# Swapping residues in an antibody against a FecR domain protein

The target is a FecR domain-containing protein from Rhodospirillales. The antibody Fv meets it at a patch of strands and loops that mixes hydrophobic and charged side chains.

Target: MRLVRNLAILLLFLQSGSAWADDAIGYLKSAEGTTLVMRGEGTMPIAIGDPVFVADLLIVKGSGSMGITFIDNSQLSLGSGSQLKLTSFEFVPKEEKLSFVTELLKGTLLYVSGVIAKLSPDSVSVVTPVATLSVRGTKFLARVDD

Starting Fv: VH: QVQLVQSGAEVKKPGSSVKVSCKASGGASIDQGISWVRQAPGQGLEWMGWINSAIDKTNYAQKFQGRVIITADESSNTAYMELNSLKSEDTAVYYCAKDNHKIGSSPQIRSSLGFGIWGQGTMVTVSS VL: DIVLTQTPLSLPVSLGDQASISCRSSQSLLYSDGNNFLHWYLQKPGQSPKLLIYKASNRASGVPDRFSGSGSGTDFTLKISRVEAEDLGVYFCSQTFQPFRYTFGAGTKLELK

No experiments are involved: all structures and binding effects are computed predictions. Antibody residues are marked VH or VL and numbered sequentially along each chain; unmarked residues belong to the target.

## VH S105W and P107Y

VH Ser105 rests on target Trp20, and VH Pro107 on Phe53. Do aromatic replacements suit these aromatic partners?

Prediction: The swaps are predicted to weaken binding greatly, leaving no reliable pose. The rings may crowd CDR-H3, or the loop may need proline's rigidity. The starting design remains the current lead.

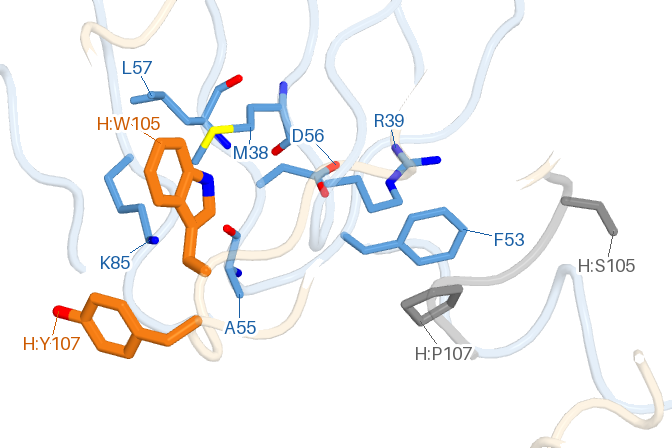
VH S105W and P107Y laid onto the earlier pose near Arg39 and Phe53, with old side chains gray, new ones orange and target residues blue. Here and below, any dashes link polar atoms that lie close in one sampled model; some don't hold up in repeat predictions, and the text doesn't count them.

## VH D31Y, I103F and S105K

In CDR-H1, VH Asp31 forms a salt bridge with Lys61. VH Ile103 touches Arg39, Met44 and Ile46, and VH Ser105 touches Trp20. What do larger side chains do here?

Prediction: This variant is predicted to strengthen binding greatly and becomes the current lead. VH Tyr31 lies against Thr34, Leu36 and Lys61, VH Phe103 against Val37, Arg39 and Met44, and VH Lys105 against Trp20. Broad aromatic packing plausibly outweighs the lost salt bridge, though no swap is tested alone.

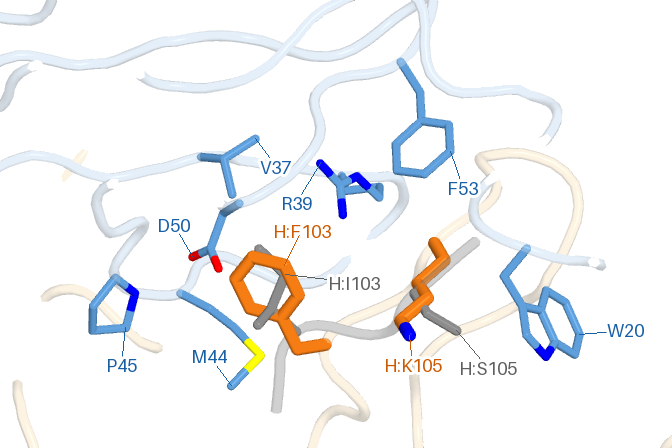
VH I103F and S105K beside Trp20, Val37, Arg39 and Met44.

## VH N52F and F103S

VH Asn52 in CDR-H2 hydrogen-bonds to Thr43, while VH Phe103 covers Val37, Arg39 and Met44. What if the ring moves between loops?

Prediction: Binding is predicted to weaken sharply, with no dependable pose. Serine probably leaves the hydrophobic patch uncovered, and phenylalanine cannot replace asparagine's hydrogen bond.

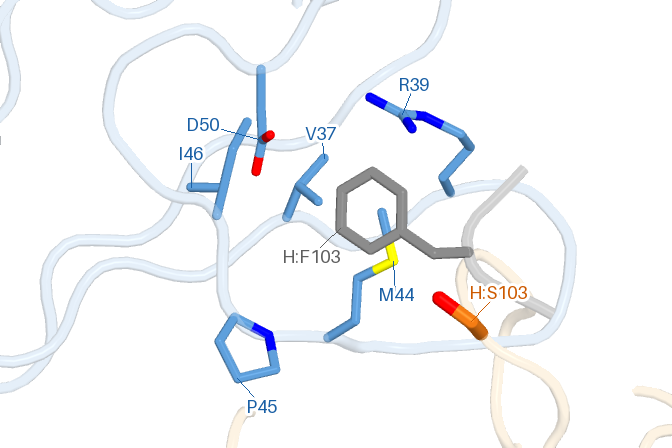
VH F103S near Val37, Arg39 and Met44.

## VH Y31I, I55Y and P107F

VH Tyr31 contacts Thr34, Leu36 and Lys61, VH Ile55 contacts Met38, and VH Pro107 contacts Phe53. Can other shapes fill these places?

Prediction: Together they are predicted to weaken binding severely. Without a trustworthy pose, contacts cannot show why.

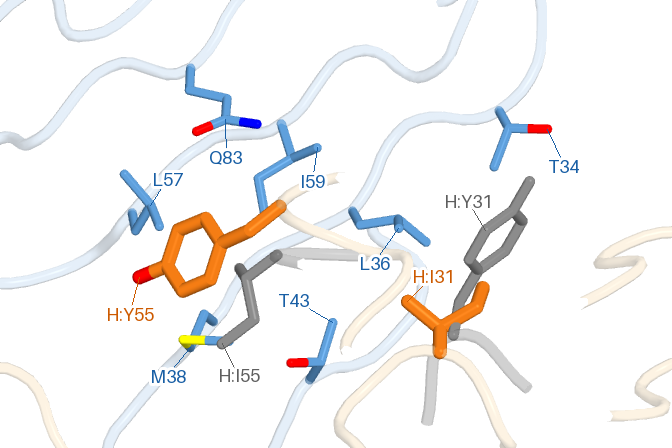
VH Y31I and I55Y near Thr34, Leu36 and Met38.

## VH G104I and K105H

VH Gly104 has no steady partner, and VH Lys105 leans on Trp20. How do isoleucine and histidine compare?

Prediction: They are predicted to weaken binding, although the VH Ile104 backbone hydrogen-bonds to Arg39 and VH His105 touches Trp20 and Pro51. Losing glycine's flexibility may strain the loop.

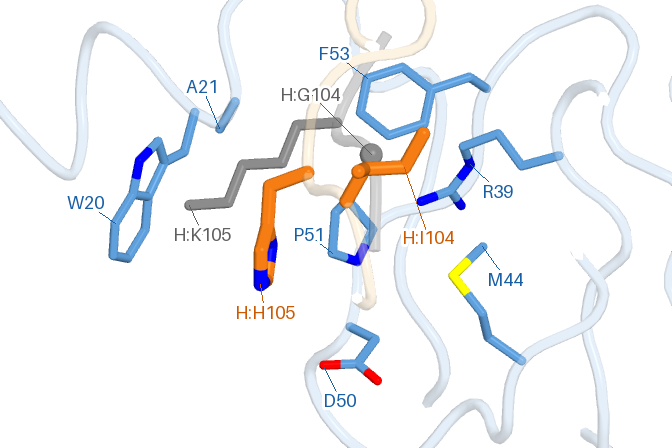
VH G104I and K105H near Trp20, Arg39 and Pro51.

## VH A54L, R110K and S112H

VH Ala54 grazes Leu36, Thr43, Ile59, Lys61 and Gln83. Target Glu41 forms a salt bridge with VH Arg110 and a hydrogen bond with the VH Ser112 backbone. How do these two spots respond?

Prediction: Binding is expected to weaken greatly, and no clear pose emerges. Leucine may not fit, and the other swaps may disturb the hold on Glu41.

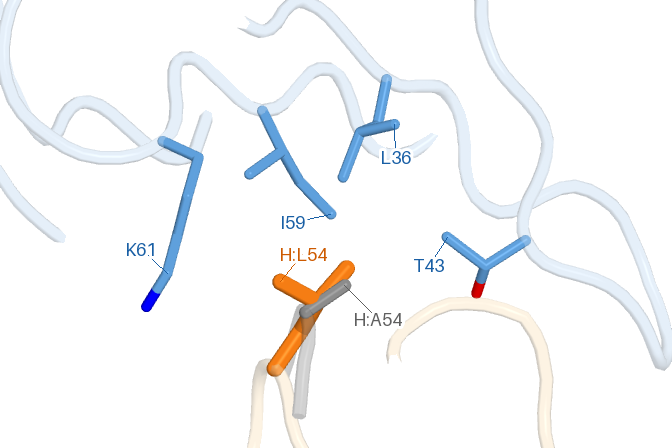
VH A54L among Leu36, Thr43, Ile59 and Lys61.

## VH S106E and P107R

VH Ser106 brushes Trp20 and Asp23, and VH Pro107 sits on Phe53. What does a charged pair do?

Prediction: The pair is predicted to weaken binding. VH Arg107 still meets Phe53 and VH Glu106 skims it, but VH Lys105 leaves Trp20, suggesting a shifted loop.

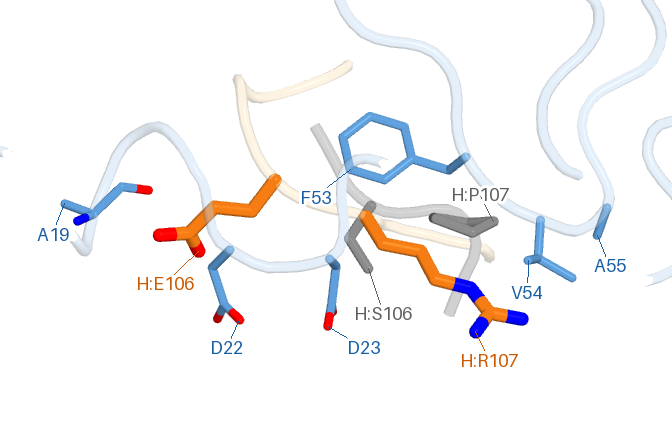
VH S106E and P107R near Asp23 and Phe53, with the old binder laid onto the new pose.

## VH S106R and F115L

VH Ser106 lightly touches Trp20 and Asp23, while VH Phe115 has no steady target contact. Do such peripheral positions matter?

Prediction: These swaps are predicted to strengthen binding and are kept. Neither new residue holds the target steadily, so the effect may be indirect. VH Arg110 now packs against Glu41, VH Ser111 hydrogen-bonds to that glutamate's backbone, and VH Phe103 trades Val37 for Thr43.

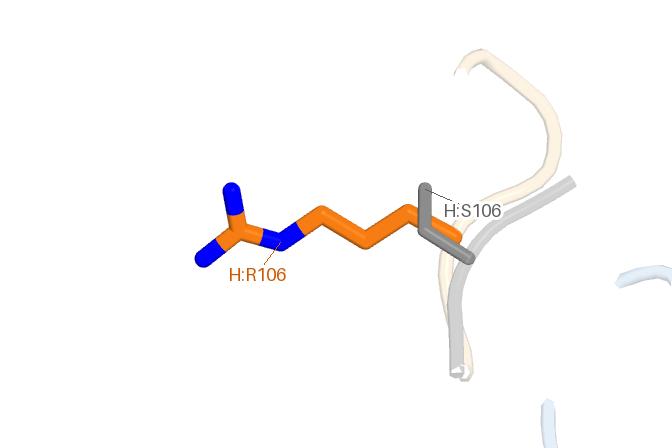
VH S106R, with the old binder laid onto the new pose and no target residue near enough to draw.

## VH L113K with VL T96D and F100G

VH Leu113 and VL Thr96 lack steady target contacts; VL Phe100 in CDR-L3 rests against Glu41. What follows from adding two charges and removing a ring?

Prediction: Binding is predicted to strengthen, making this the current lead. VH Lys113 and VL Gly100 make no steady contact, and VL Asp96 sits near the like-charged Glu41, so direct contacts do not explain the gain.

CDR-H3 may settle better: VH His101 hydrogen-bonds to the Gly42 backbone, the VH Gly104 backbone bonds to Arg39, and VH Phe103 regains Val37. Elsewhere, VH Asn52 releases Thr43.

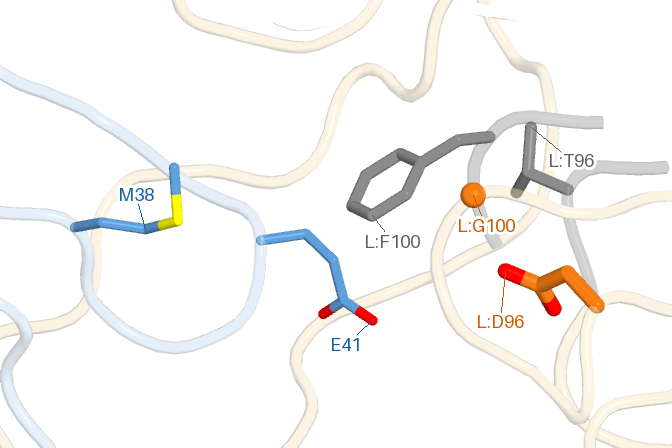
VL T96D and F100G near Met38 and Glu41.

## VH I55V, R106S and S112N

In the current lead, VH Ile55 touches Met38, VH Arg106 hydrogen-bonds to the Ala19 backbone, and the VH Ser112 backbone bonds to Glu41. What if two shrink and one grows?

Prediction: The variant is predicted to weaken binding markedly. VH Val55 and VH Asn112 keep those contacts, but VH Ser106 loses Ala19. Hydrogen bonds from VH Tyr31 and VH His101 also disappear, which may contribute even though VH Asn52 regains Thr43.

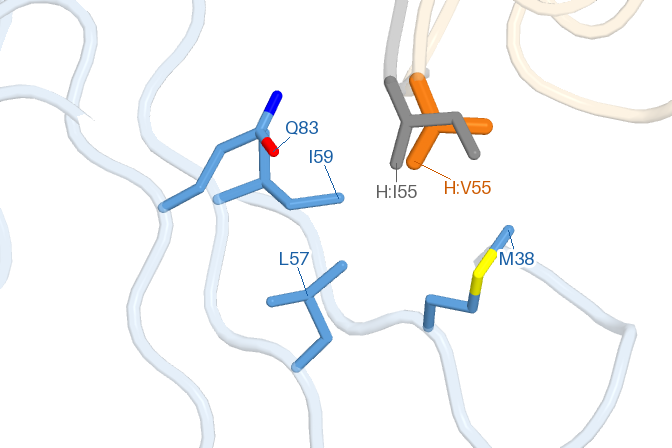
VH I55V near Met38, Leu57 and Ile59.

## VH Q108G and I109E with VL F37Y

VH Gln108 lies against Arg39 and pairs backbones with Gly40. VH Ile109 grazes Gly40 and Ala55, and VL Phe37 has no steady partner. How does replacing all three turn out?

Prediction: Modelled binding weakens. Among the new residues, only VH Glu109 even brushes the target, at Gly40, and VH Pro107 loses Asp23 and Phe53. Glycine may loosen this stretch.

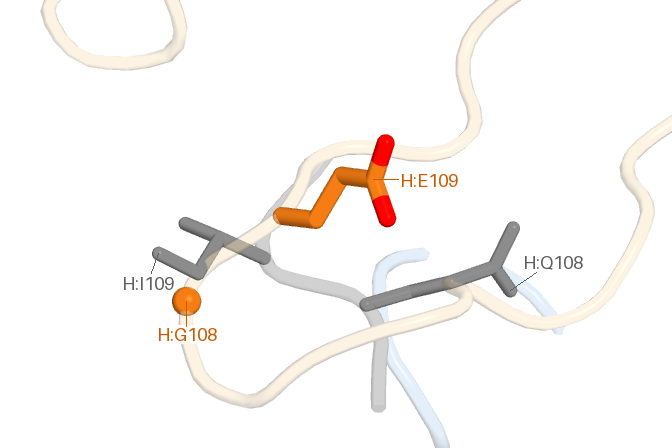
VH Q108G and I109E, with the old binder laid onto the new pose and no target residues drawn.

## VH I55Y and F103I

VH Ile55 meets Met38, while VH Phe103 spans Val37, Arg39, Gly42, Thr43 and Met44. Can branched and aromatic side chains trade places?

Prediction: The exchange is predicted to weaken binding greatly. VH Tyr55 adds Thr43 and Leu57, but VH Ile103 misses Val37, and hydrogen bonds to Gly40 and Gly42 from VH Gln108 and VH His101 vanish. CDR-H3 may sit less well.

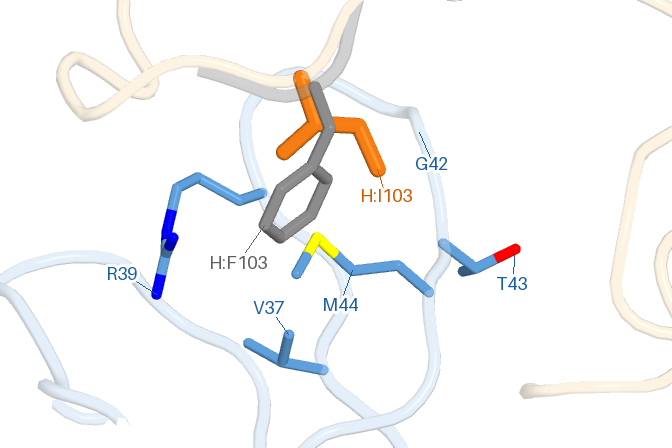
VH F103I beside Val37, Arg39 and Met44.

## VH Y31D and F103I with VL Q98E

VH Tyr31 covers Leu36, Thr43 and Lys61, VH Phe103 fills its patch around Met44, and VL Gln98 lacks steady contact. What happens when both VH positions revert and VL gains an acid?

Prediction: Computed binding weakens steeply, with no settled pose. Losing both rings is a likely cause, though the added negative charge may contribute.

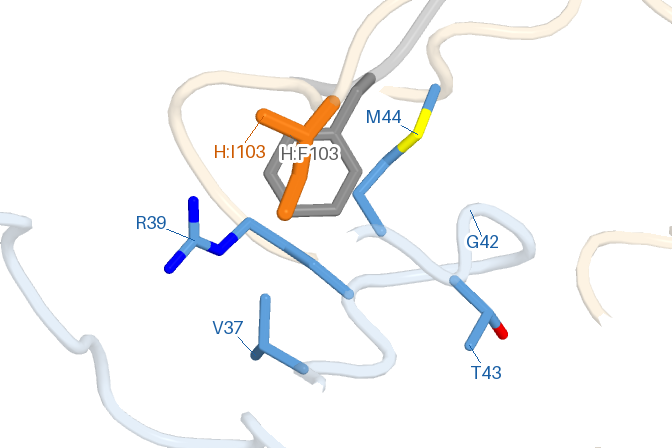
VH F103I near Val37, Gly42, Thr43 and Met44.

## VH Y31I, F103P and Q108N

VH Tyr31 and VH Phe103 hold those same patches, and VH Gln108 engages Arg39 and Gly40. Can smaller residues serve?

Prediction: These swaps are predicted to weaken binding greatly, and the pose is uncertain. They probably sacrifice packing, and proline may distort the loop.

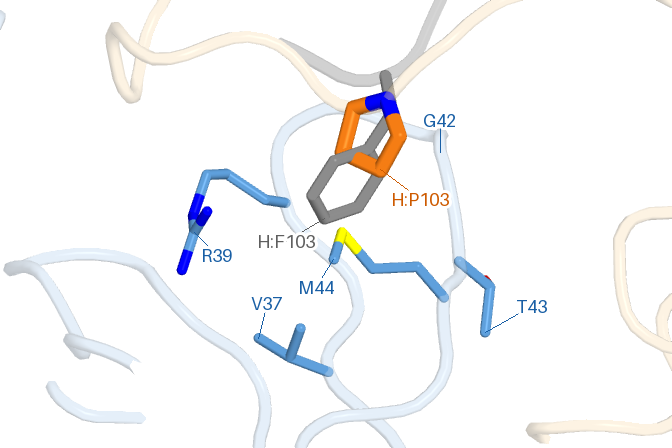
VH F103P near Val37, Arg39 and Met44.

## The final design and what the target wants

The best design carries VH D31Y, I103F, S105K, S106R, L113K and F115L with VL T96D and F100G. Together they are predicted to strengthen binding greatly over the start, with a confidently modelled interface.

Final Fv: VH: QVQLVQSGAEVKKPGSSVKVSCKASGGASIYQGISWVRQAPGQGLEWMGWINSAIDKTNYAQKFQGRVIITADESSNTAYMELNSLKSEDTAVYYCAKDNHKFGKRPQIRSSKGLGIWGQGTMVTVSS VL: DIVLTQTPLSLPVSLGDQASISCRSSQSLLYSDGNNFLHWYLQKPGQSPKLLIYKASNRASGVPDRFSGSGSGTDFTLKISRVEAEDLGVYFCSQDFQPGRYTFGAGTKLELK

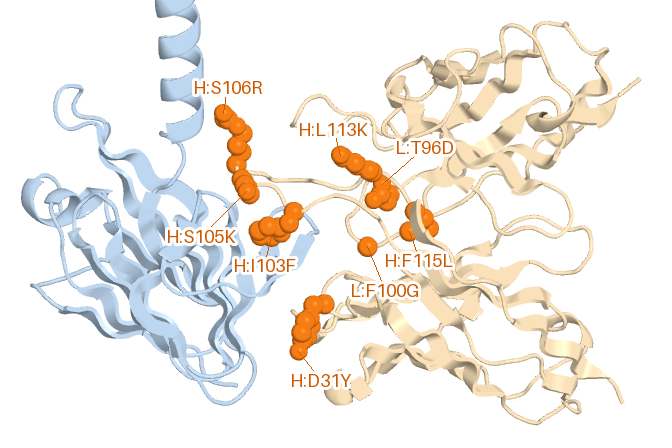
The final complex, with the target pale blue, the binder pale orange and changed side chains as orange spheres.

The predictions favor aromatic rings at VH 31, over Leu36 and Lys61, and at VH 103, over Val37, Arg39 and Met44. They also favor VH Ile55 on Met38, VH Pro107 on Phe53 and VH Gln108 along Arg39. Target charges find complementary partners: VH Asp56 and VH Glu74 pair with Lys61, while VH Arg110 holds Glu41, aided by hydrogen bonds from VH Ser111 and VH Ser112.

The predictions disfavor removing either ring, enlarging VH Ala54, or replacing the likely loop-shaping VH Gly104 and VH Pro107. Because every variant combines swaps, these preferences at single positions remain inferences.